Target, an Immunity protein 30 domain-containing protein from unclassified Emticicia: MNPQLNKESIINARQLTNDQDYQVFEEIAQLSNQGTLTIEDFDTICHGFYDDSEDFDFLSEGLSECLNRIMEGYPIETYVEKLVDAIEIFNDHAIMSYGFILSQWFIDEEKRTILSGLINRKSEETKEIFRRVLNEQIAFYNNYDGLGYMAGSANKLLQGIK

Starting binder, a nanobody: QVQLVETGGGLVQAGGSLRLSCATSGFISIFSIPGWYRQAPGKERELVASILGGGAAYYADSVKGRFTISRDNAKNTISLEMNSLKPDDTAVYYCNIVDRRGKESDNWGQGTQVTVSS

Backbone model:
């Protein structure tokens, strides 16, 4: 809904290969800091995530802060619902990014229950995307000593998807 | 390559407190997972505590209620407040940061020694 946001510009810039690409995301950060982005802008911002970006940390930090700002003041359940509904936007160029965002929520048992309920209302095609995300999260955490609790949390959510 | 420097160890009597600090030379991503690990002589290195970008923290059962992990992204530091120390807490303590892209250093530093006397 914000007229200064342009989905195509975001998609074209998320590789971050030149200064003009960075300018796109710096302008988004300015809009976020001004408080002019709303929940109607959530999906458009999600198009900015890109696992193969040349500057993944800059991109991911800025976009994640923007989503958090948009959802400030909403109940946790509303934020989780927006994230669950947005998975199609991340598939398949930002599946790893989606998994790391989701992990902030599935680590907690109460939020994991909310996630499970929302995911189970989705189509079988959408559930399969979630299973892929969670399997990739499990594989990632199993490569690191001491992070088995993260893999276990992801597996608990995976086992909850009917 | 991010450099990690642990400080704050020392000798303390049982029941005492210490605060460990880990200074990093680079940015700590919200998707990264900083953690404190420890290794006692003859034992494998174990995760003591970790903290997610959103602030959720995990603690090993042996330290729950006694240790508190925190992160300060503005200062690029991760801290471990250790209270009610026991002789079993004696170990070399290391910080490490797991990066989403697997770019964490596999080079564990020298760590900082914590020795708890009875």
């Amino acid at each position: 809904m914000n007229p200064q946001l342009n989905k195509e510009s975001i998609i074209n810039a998320r590789q971050l290969t030149n200064d003009q690409d960075y300018q796109v995301f710096e302008e988004i950060a300015q809009l976020s800091n001004q408080g002019t982005l709303t929940i109607e802008d959530f999906d458009t911002i999600c198009h900015g995530f890109y696992d193969d970006s040349e500057d993944f940390d800059f991109l991911s930090e800025g976009l994640s802060e923007c989503l958090n700002r948009i959802m400030e003041g909403y109940p946790i359940e509303t934020y989780v619902e927006k994230l669950v509904d947005a998975i199609e936007i991340f598939n398949d160029h930002a599946i790893m990014s989606y998994g790391f965002i989701l992990s902030q929520w599935f680590i907690d048992e109460e939020k994991r229950t909310i996630l499970s309920g929302l995911i189970n209302r989705k189509s079988e095609e959408t559930k399969e995307i979630f299973r892929r995300v969670l399997n990739e999260q499990i594989a990632f955490y199993n490569n690191y000593d001491g992070l088995g609790y993260m893999a276990g949390s992801a597996n608990k959510l995976l086992q909850g998807i009917k | 390559q991010v450099q990690l420097v642990e400080t704050g160890g020392g000798l303390v009597q049982a029941g005492g407190s210490l605060r460990l600090s880990c200074a990093t030379s680079g940015f700590i991503s919200i998707f990264s997972i900083p953690g404190w690990y420890r290794q006692a002589p003859g034992k494998e290195r174990e995760l003591v505590a970790s903290i997610l970008g959103g602030g959720a923290a995990y603690y090993a059962d042996s330290v729950k209620g006694r240790f508190t992990i925190s992160r300060d992204n503005a200062k690029n530091t991760i801290s471990l407040e250790m209270n009610s120390l026991k002789p079993d807490d004696t170990a070399v303590y290391y910080c490490n940061i797991v990066d989403r892209r697997g770019k964490e250093s596999d080079n564990w530093g020298q760590g900082t020694q914590v020795t708890v006397s009875s």

The site is mostly helical, with an acidic stretch (target D57, E61, E65), a hydrophobic patch (F56, F100, I101) beside Q104, and an aromatic-rich region from F140 to M150. The binder's CDR1 meets target E61 and the patch, CDR2 meets Q104 and Y149, and CDR3 reaches from F56 to Y144. Numbering is sequential along each chain, without an antibody scheme.

All structures and binding outcomes here are computed, with no measurements behind them. Each design is made from, and compared with, the best so far, called the reference.

Does F27N with F31W, I33G and D99N gain or lose affinity relative to the starting binder? It loses a great deal of predicted affinity. In the reference, F27 rests on target E61, F31 sits in the hydrophobic patch, I33 lies against Y141 and L147, and D99 grazes F140. The variant cannot be placed reliably, so crowding by tryptophan and a gap left by glycine are only possible causes.

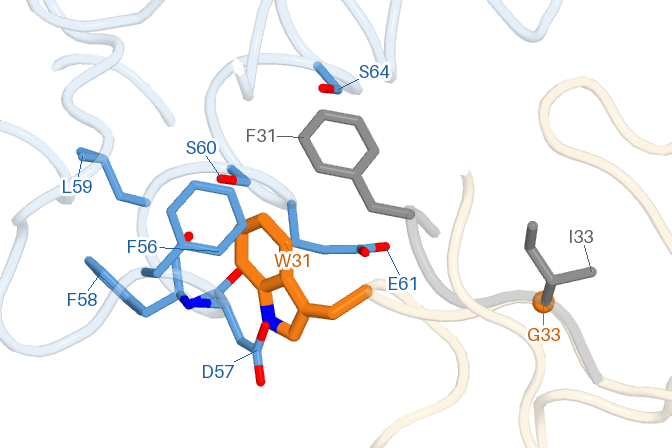
F31W and I33G laid onto the reference pose near target F56, S60 and E61, with old side chains gray, new ones orange and target residues blue. Here and below, any dashes link polar atoms that lie close in one sampled model; the description keeps to bonds found in a majority of the models.

Is F31L with G53A an improvement over the reference? No, it is a predicted step backward. Leucine removes the ring that meets target F56 and F100, and alanine adds a methyl group near target Q104. The new pose is uncertain, and neither mutation can be singled out.

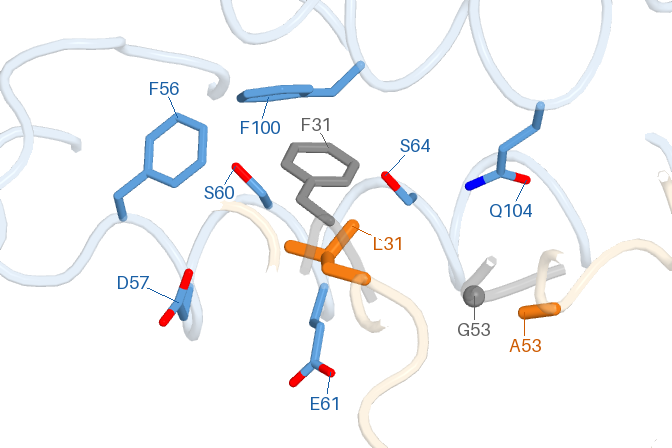
F31L and G53A with target F56, F100 and Q104.

Does G53D with G54E do anything to binding? Yes, it weakens predicted binding. Both glycines lie by target Q104, with G54 making a backbone hydrogen bond to it. Acidic side chains may strain this turn or suit an acidic target poorly, but there is no dependable pose to check.

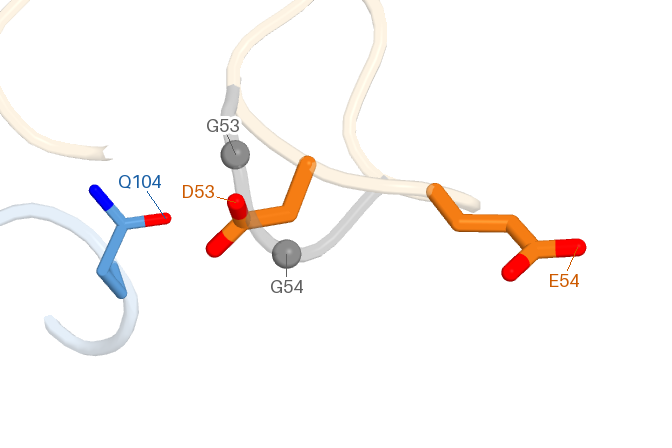
G53D and G54E laid onto the reference pose beside target Q104.

Does R101Y gain or lose affinity? It gains predicted affinity and becomes the reference. The arginine only brushes target F56, and the tyrosine only brushes target Y144, so the contacts do not explain the gain.

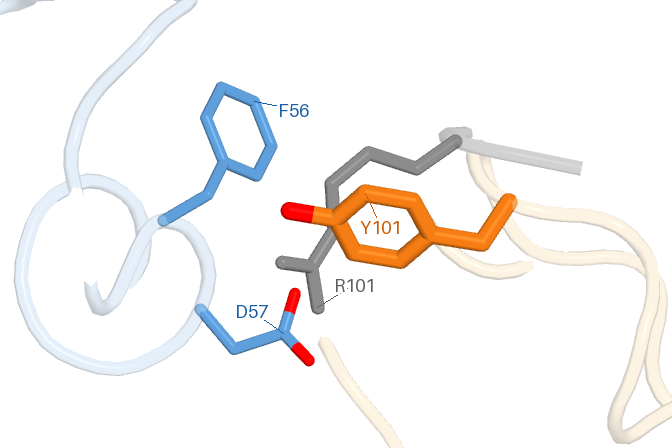
R101Y with target F56 and D57.

Is I30Y with G54N an improvement? Yes, a predicted improvement, and both are kept. Where I30 simply rests on target E61, Y30 also reaches S64 and Q104 and hydrogen-bonds to N68. Binder N54 retains the backbone bond to target Q104, packs against it and adds a bond to its backbone, while binder S29 gains contact with target D57. Larger polar side chains seem to suit this surface, though the credit cannot be divided.

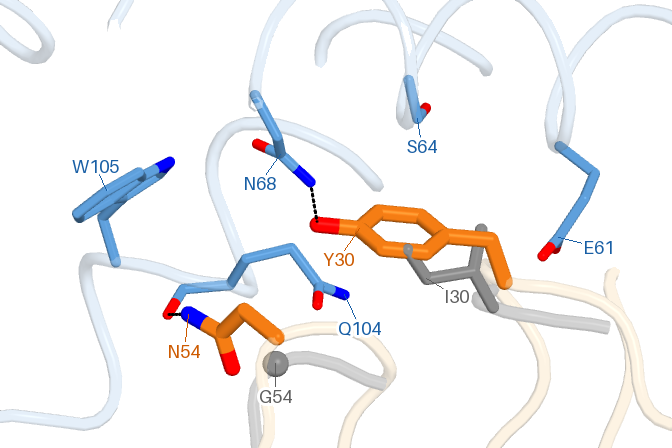
I30Y and G54N with target E61, S64, N68 and Q104.

Does N54F with D99I affect binding at all? Yes, modelled binding weakens. F54 lies against target S64, I101 and Q104 but gives up asparagine's hydrogen bonds, and binder Y30 loses its packing on Q104. Binder position 99 stays marginal, shifting from target F140 to Y144. The added packing may not repay the lost bonds, although D99I could contribute.

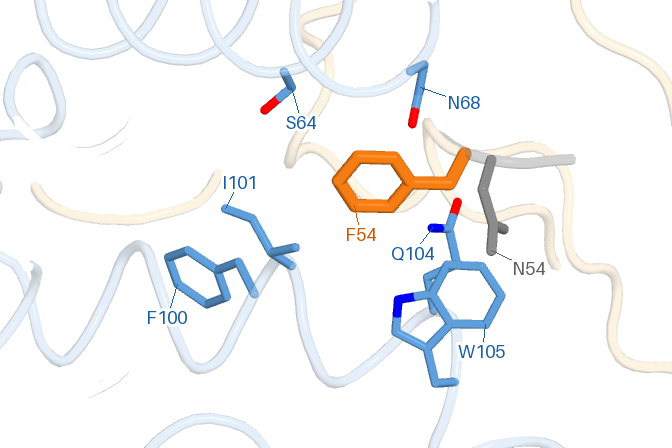
N54F with target S64, I101 and Q104.

Is affinity gained or lost with G102R? It is predicted to rise, and the mutation joins the reference. Glycine hardly meets target Y144, whereas R102 forms a backbone hydrogen bond to it. Replacing a flexible glycine may steady CDR3, and positive charge may suit the acidic target.

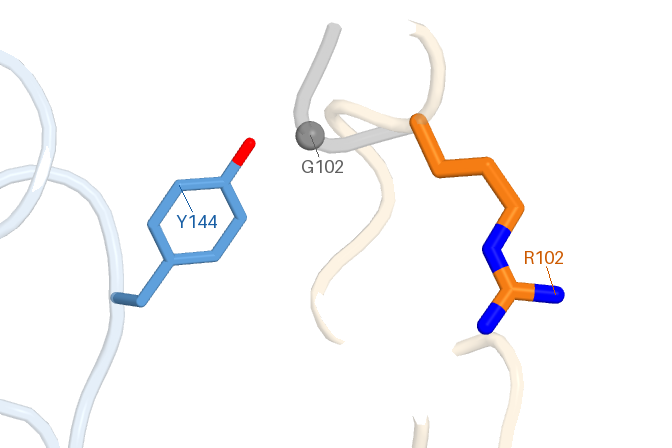
G102R with target Y144.

Does I33Q improve on the reference? No, it is a large predicted step backward. Glutamine trades packing on target Y141 and L147 for a hydrogen bond to Y149. Binder S29 also loses target D57, and binder Y30 its packing on E61. A polar amide appears to be a poor substitute among these hydrophobic neighbours.

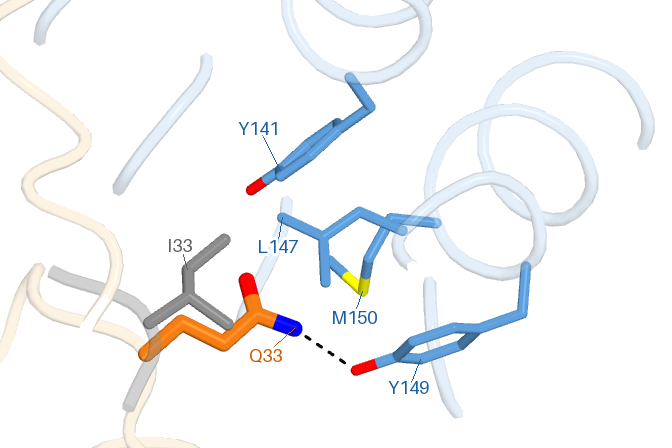
I33Q with target Y141, L147, Y149 and M150.

Does G53D with R100K change binding? Yes, it sharply weakens predicted binding. D53 keeps the backbone bond to target Q104. Binder R100 bonds to the backbone of target D51 and lies across F56, M96 and F100, while lysine keeps only F100 and turns to F140 and S103. Binder S29 and Y30 lose hydrogen bonds too. Either mutation could be responsible.

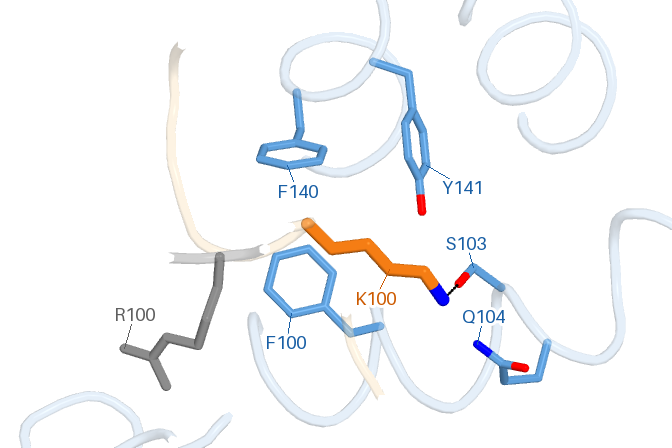
R100K, with the reference binder laid onto the new pose, near target F100, S103 and F140.

Does K103Y gain or lose affinity? Neither: predicted affinity is about the same, so the reference stands. Lysine has no lasting target contact and tyrosine merely skims target Y144, suggesting that this side chain matters little here.

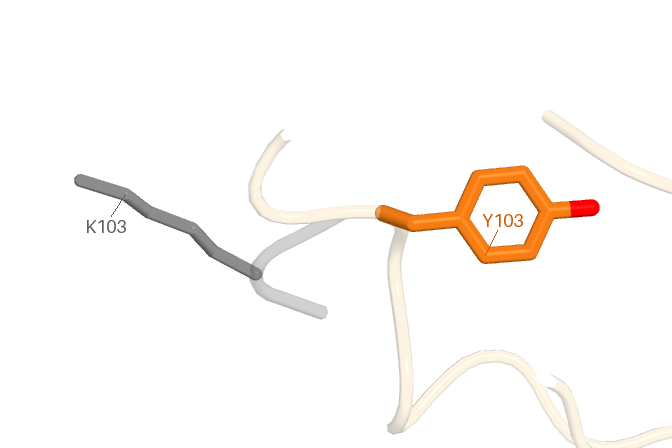
K103Y, with the reference binder laid onto the new pose and no target residue near enough to draw.

Is F31V an improvement? No, predicted binding is far worse. In the reference, F31 nestles among target F49, F56, S60, S97, F100 and I101, of which valine reaches only F56 and F100. Binder S29 and Y30 also lose their bonds to target D57 and N68. Hydrophobicity alone seems insufficient, as the ring probably fills the pocket and positions CDR1.

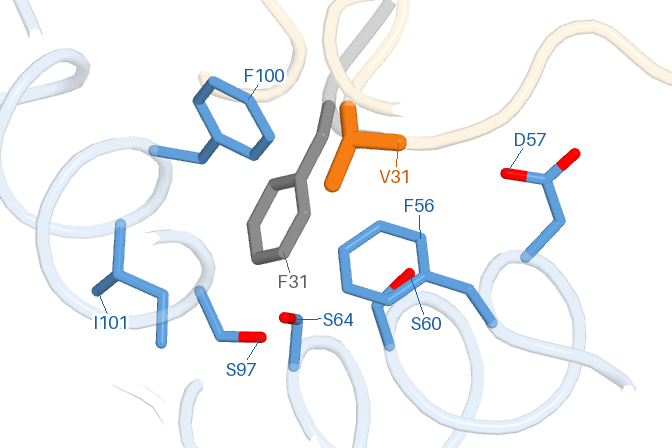
F31V with target F56, S60, S97, F100 and I101.

Does Y30N with L52N do anything to binding? Yes, it is expected to weaken it greatly. The mutations remove the tyrosine spanning target E61 to N68 and the leucine lying on target Q104, I107 and M150. Asparagine may be too short for one role and too polar for the other, but no trustworthy pose emerges.

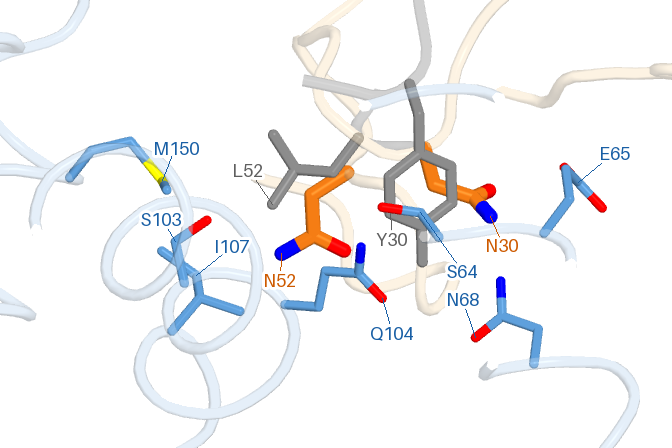
Y30N and L52N with target S64, N68, Q104, I107 and M150.

Does S50R with L52V gain or lose affinity? It loses heavily in the prediction. Arginine may not fit where the small serine hydrogen-bonds to target Y149, and valine may fall short of leucine's partners, target I107 and M150. With the pose unresolved, both explanations are tentative.

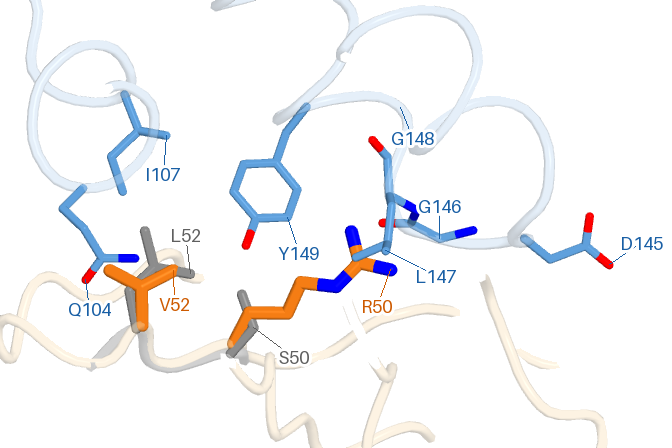
S50R and L52V laid onto the reference pose near target Q104, I107 and Y149.

Is Y58L better than the reference? No, it is a large predicted setback. Leucine still meets target Y149 and adds I107, but binder S50 loses its bond to Y149, S29 its bond to target D57, and R100 its contact with target M96. The aromatic ring may help hold the surrounding interface in register.

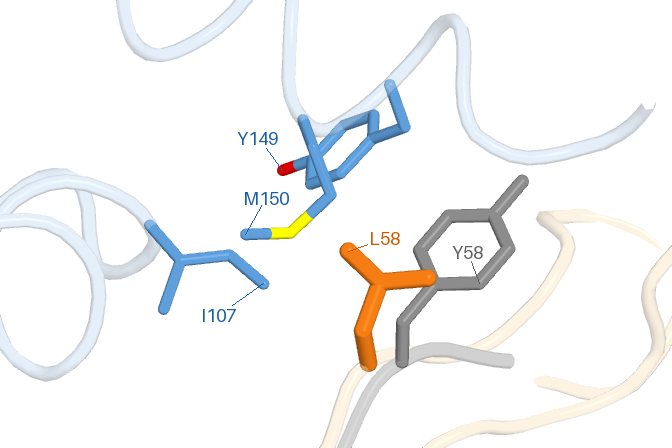
Y58L with target I107, Y149 and M150.

Does S50Q make any difference to binding? Yes, computed binding is much weaker. Glutamine keeps the bond to target Y149 and adds packing there, and binder R100 gains bonds to target S103 and Y141. However, binder I33 loses target Y141, and binder V98 loses F140 and L147. The longer side chain plausibly pries these hydrophobic contacts apart.

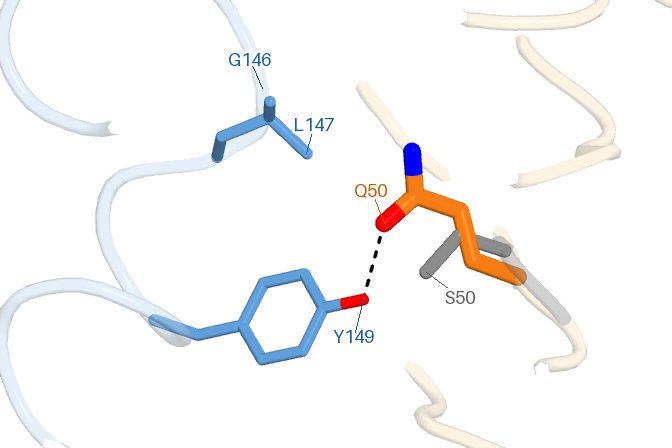
S50Q with target G146, L147 and Y149.

Does combining Y30R, R100E, E104R and D106Y gain or lose affinity? It gains predicted affinity, and all four enter the reference. R30 gives up the bond to target N68 but forms salt bridges with E61 and E65, a natural match for the acidic stretch. E100 moves toward target F140 and hydrogen-bonds to Y141, while binder Y101 settles onto target M96 and F100.

Binder position 104, previously free, now makes a backbone bond to target Y144, and Y106, like the aspartate before it, stays unengaged. The gains apparently outweigh binder S29 losing target D57 and F31 losing target S97, but no mutation is tested alone.

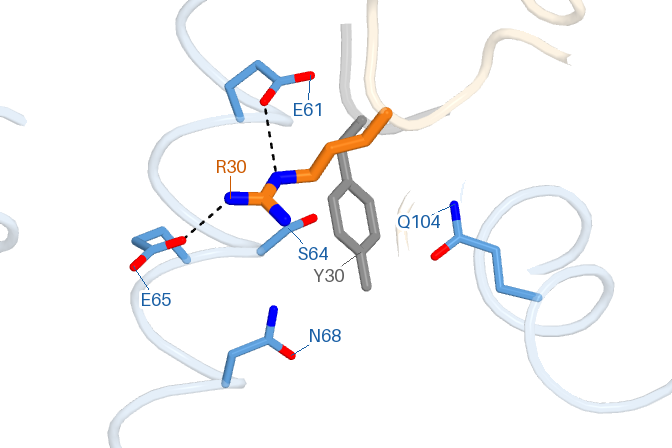
Y30R with target E61, S64, E65, N68 and Q104.

Is Y101D an improvement? No, it is predicted to bind far more weakly. Y101 now bonds to the backbone of target D51 and covers F56, M96 and F100. Aspartate keeps only F56 and, along with binder D99, lies close to the like charge of target D57. Binder F31 also loses target F56. Lost packing and repulsion probably both contribute.

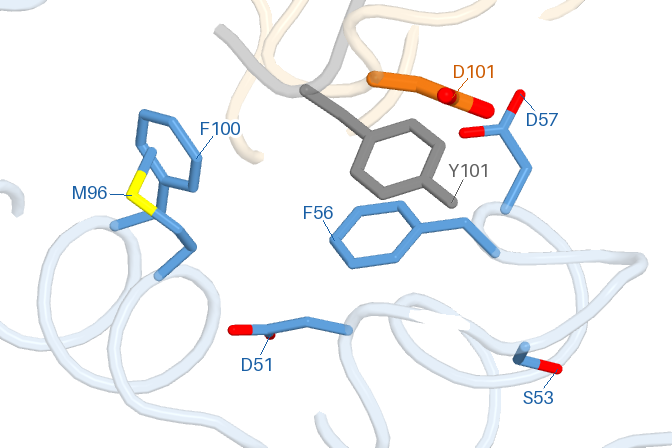
Y101D with target D51, F56, D57, M96 and F100.

The best design overall carries I30R, G54N, R100E, R101Y, G102R, E104R and D106Y, and is predicted to bind far better than the start, with a confidently modelled interface.

Its sequence: QVQLVETGGGLVQAGGSLRLSCATSGFISRFSIPGWYRQAPGKERELVASILGNGAAYYADSVKGRFTISRDNAKNTISLEMNSLKPDDTAVYYCNIVDEYRKRSYNWGQGTQVTVSS

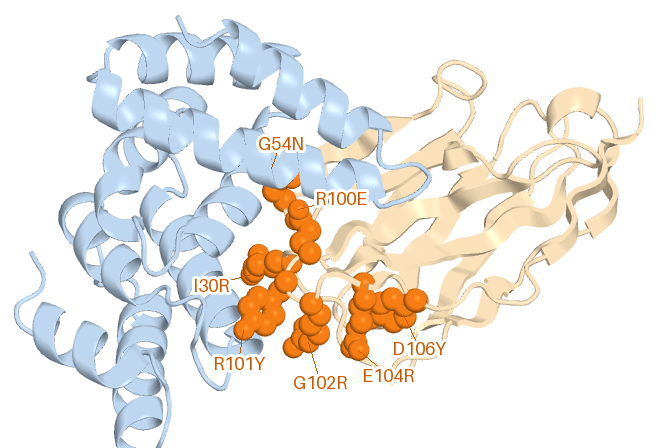
The final complex, with the target pale blue, the binder pale orange and side chains that differ from the start as orange spheres.

The predictions favor a binder that preserves a closely fitted hydrophobic core. That means phenylalanine at 31 against target F56, F100 and I101, isoleucine at 33 against target Y141 and L147, and tyrosine at 58 with a small serine at 50 around target Y149. Leucine at 52 and glycine at 53 also look worth keeping, though they change only alongside other mutations. Binder L47 and V98 supply further packing but are untested.

Around that core, the predictions favor tyrosine at 101, which ends up on the hydrophobic patch, and arginine at 102, which ends up in a salt bridge with target D57. With support only from combined mutations, they also favor arginine at 30 facing target E61 and E65, asparagine at 54 bonding to target Q104, and glutamate at 100 bonding to target Y141. They disfavor shrinking binder F31, making I33 polar, enlarging S50, removing the ring of Y58 and placing negative charge beside target D57. A new hydrogen bond is unlikely to make up for disturbed core packing.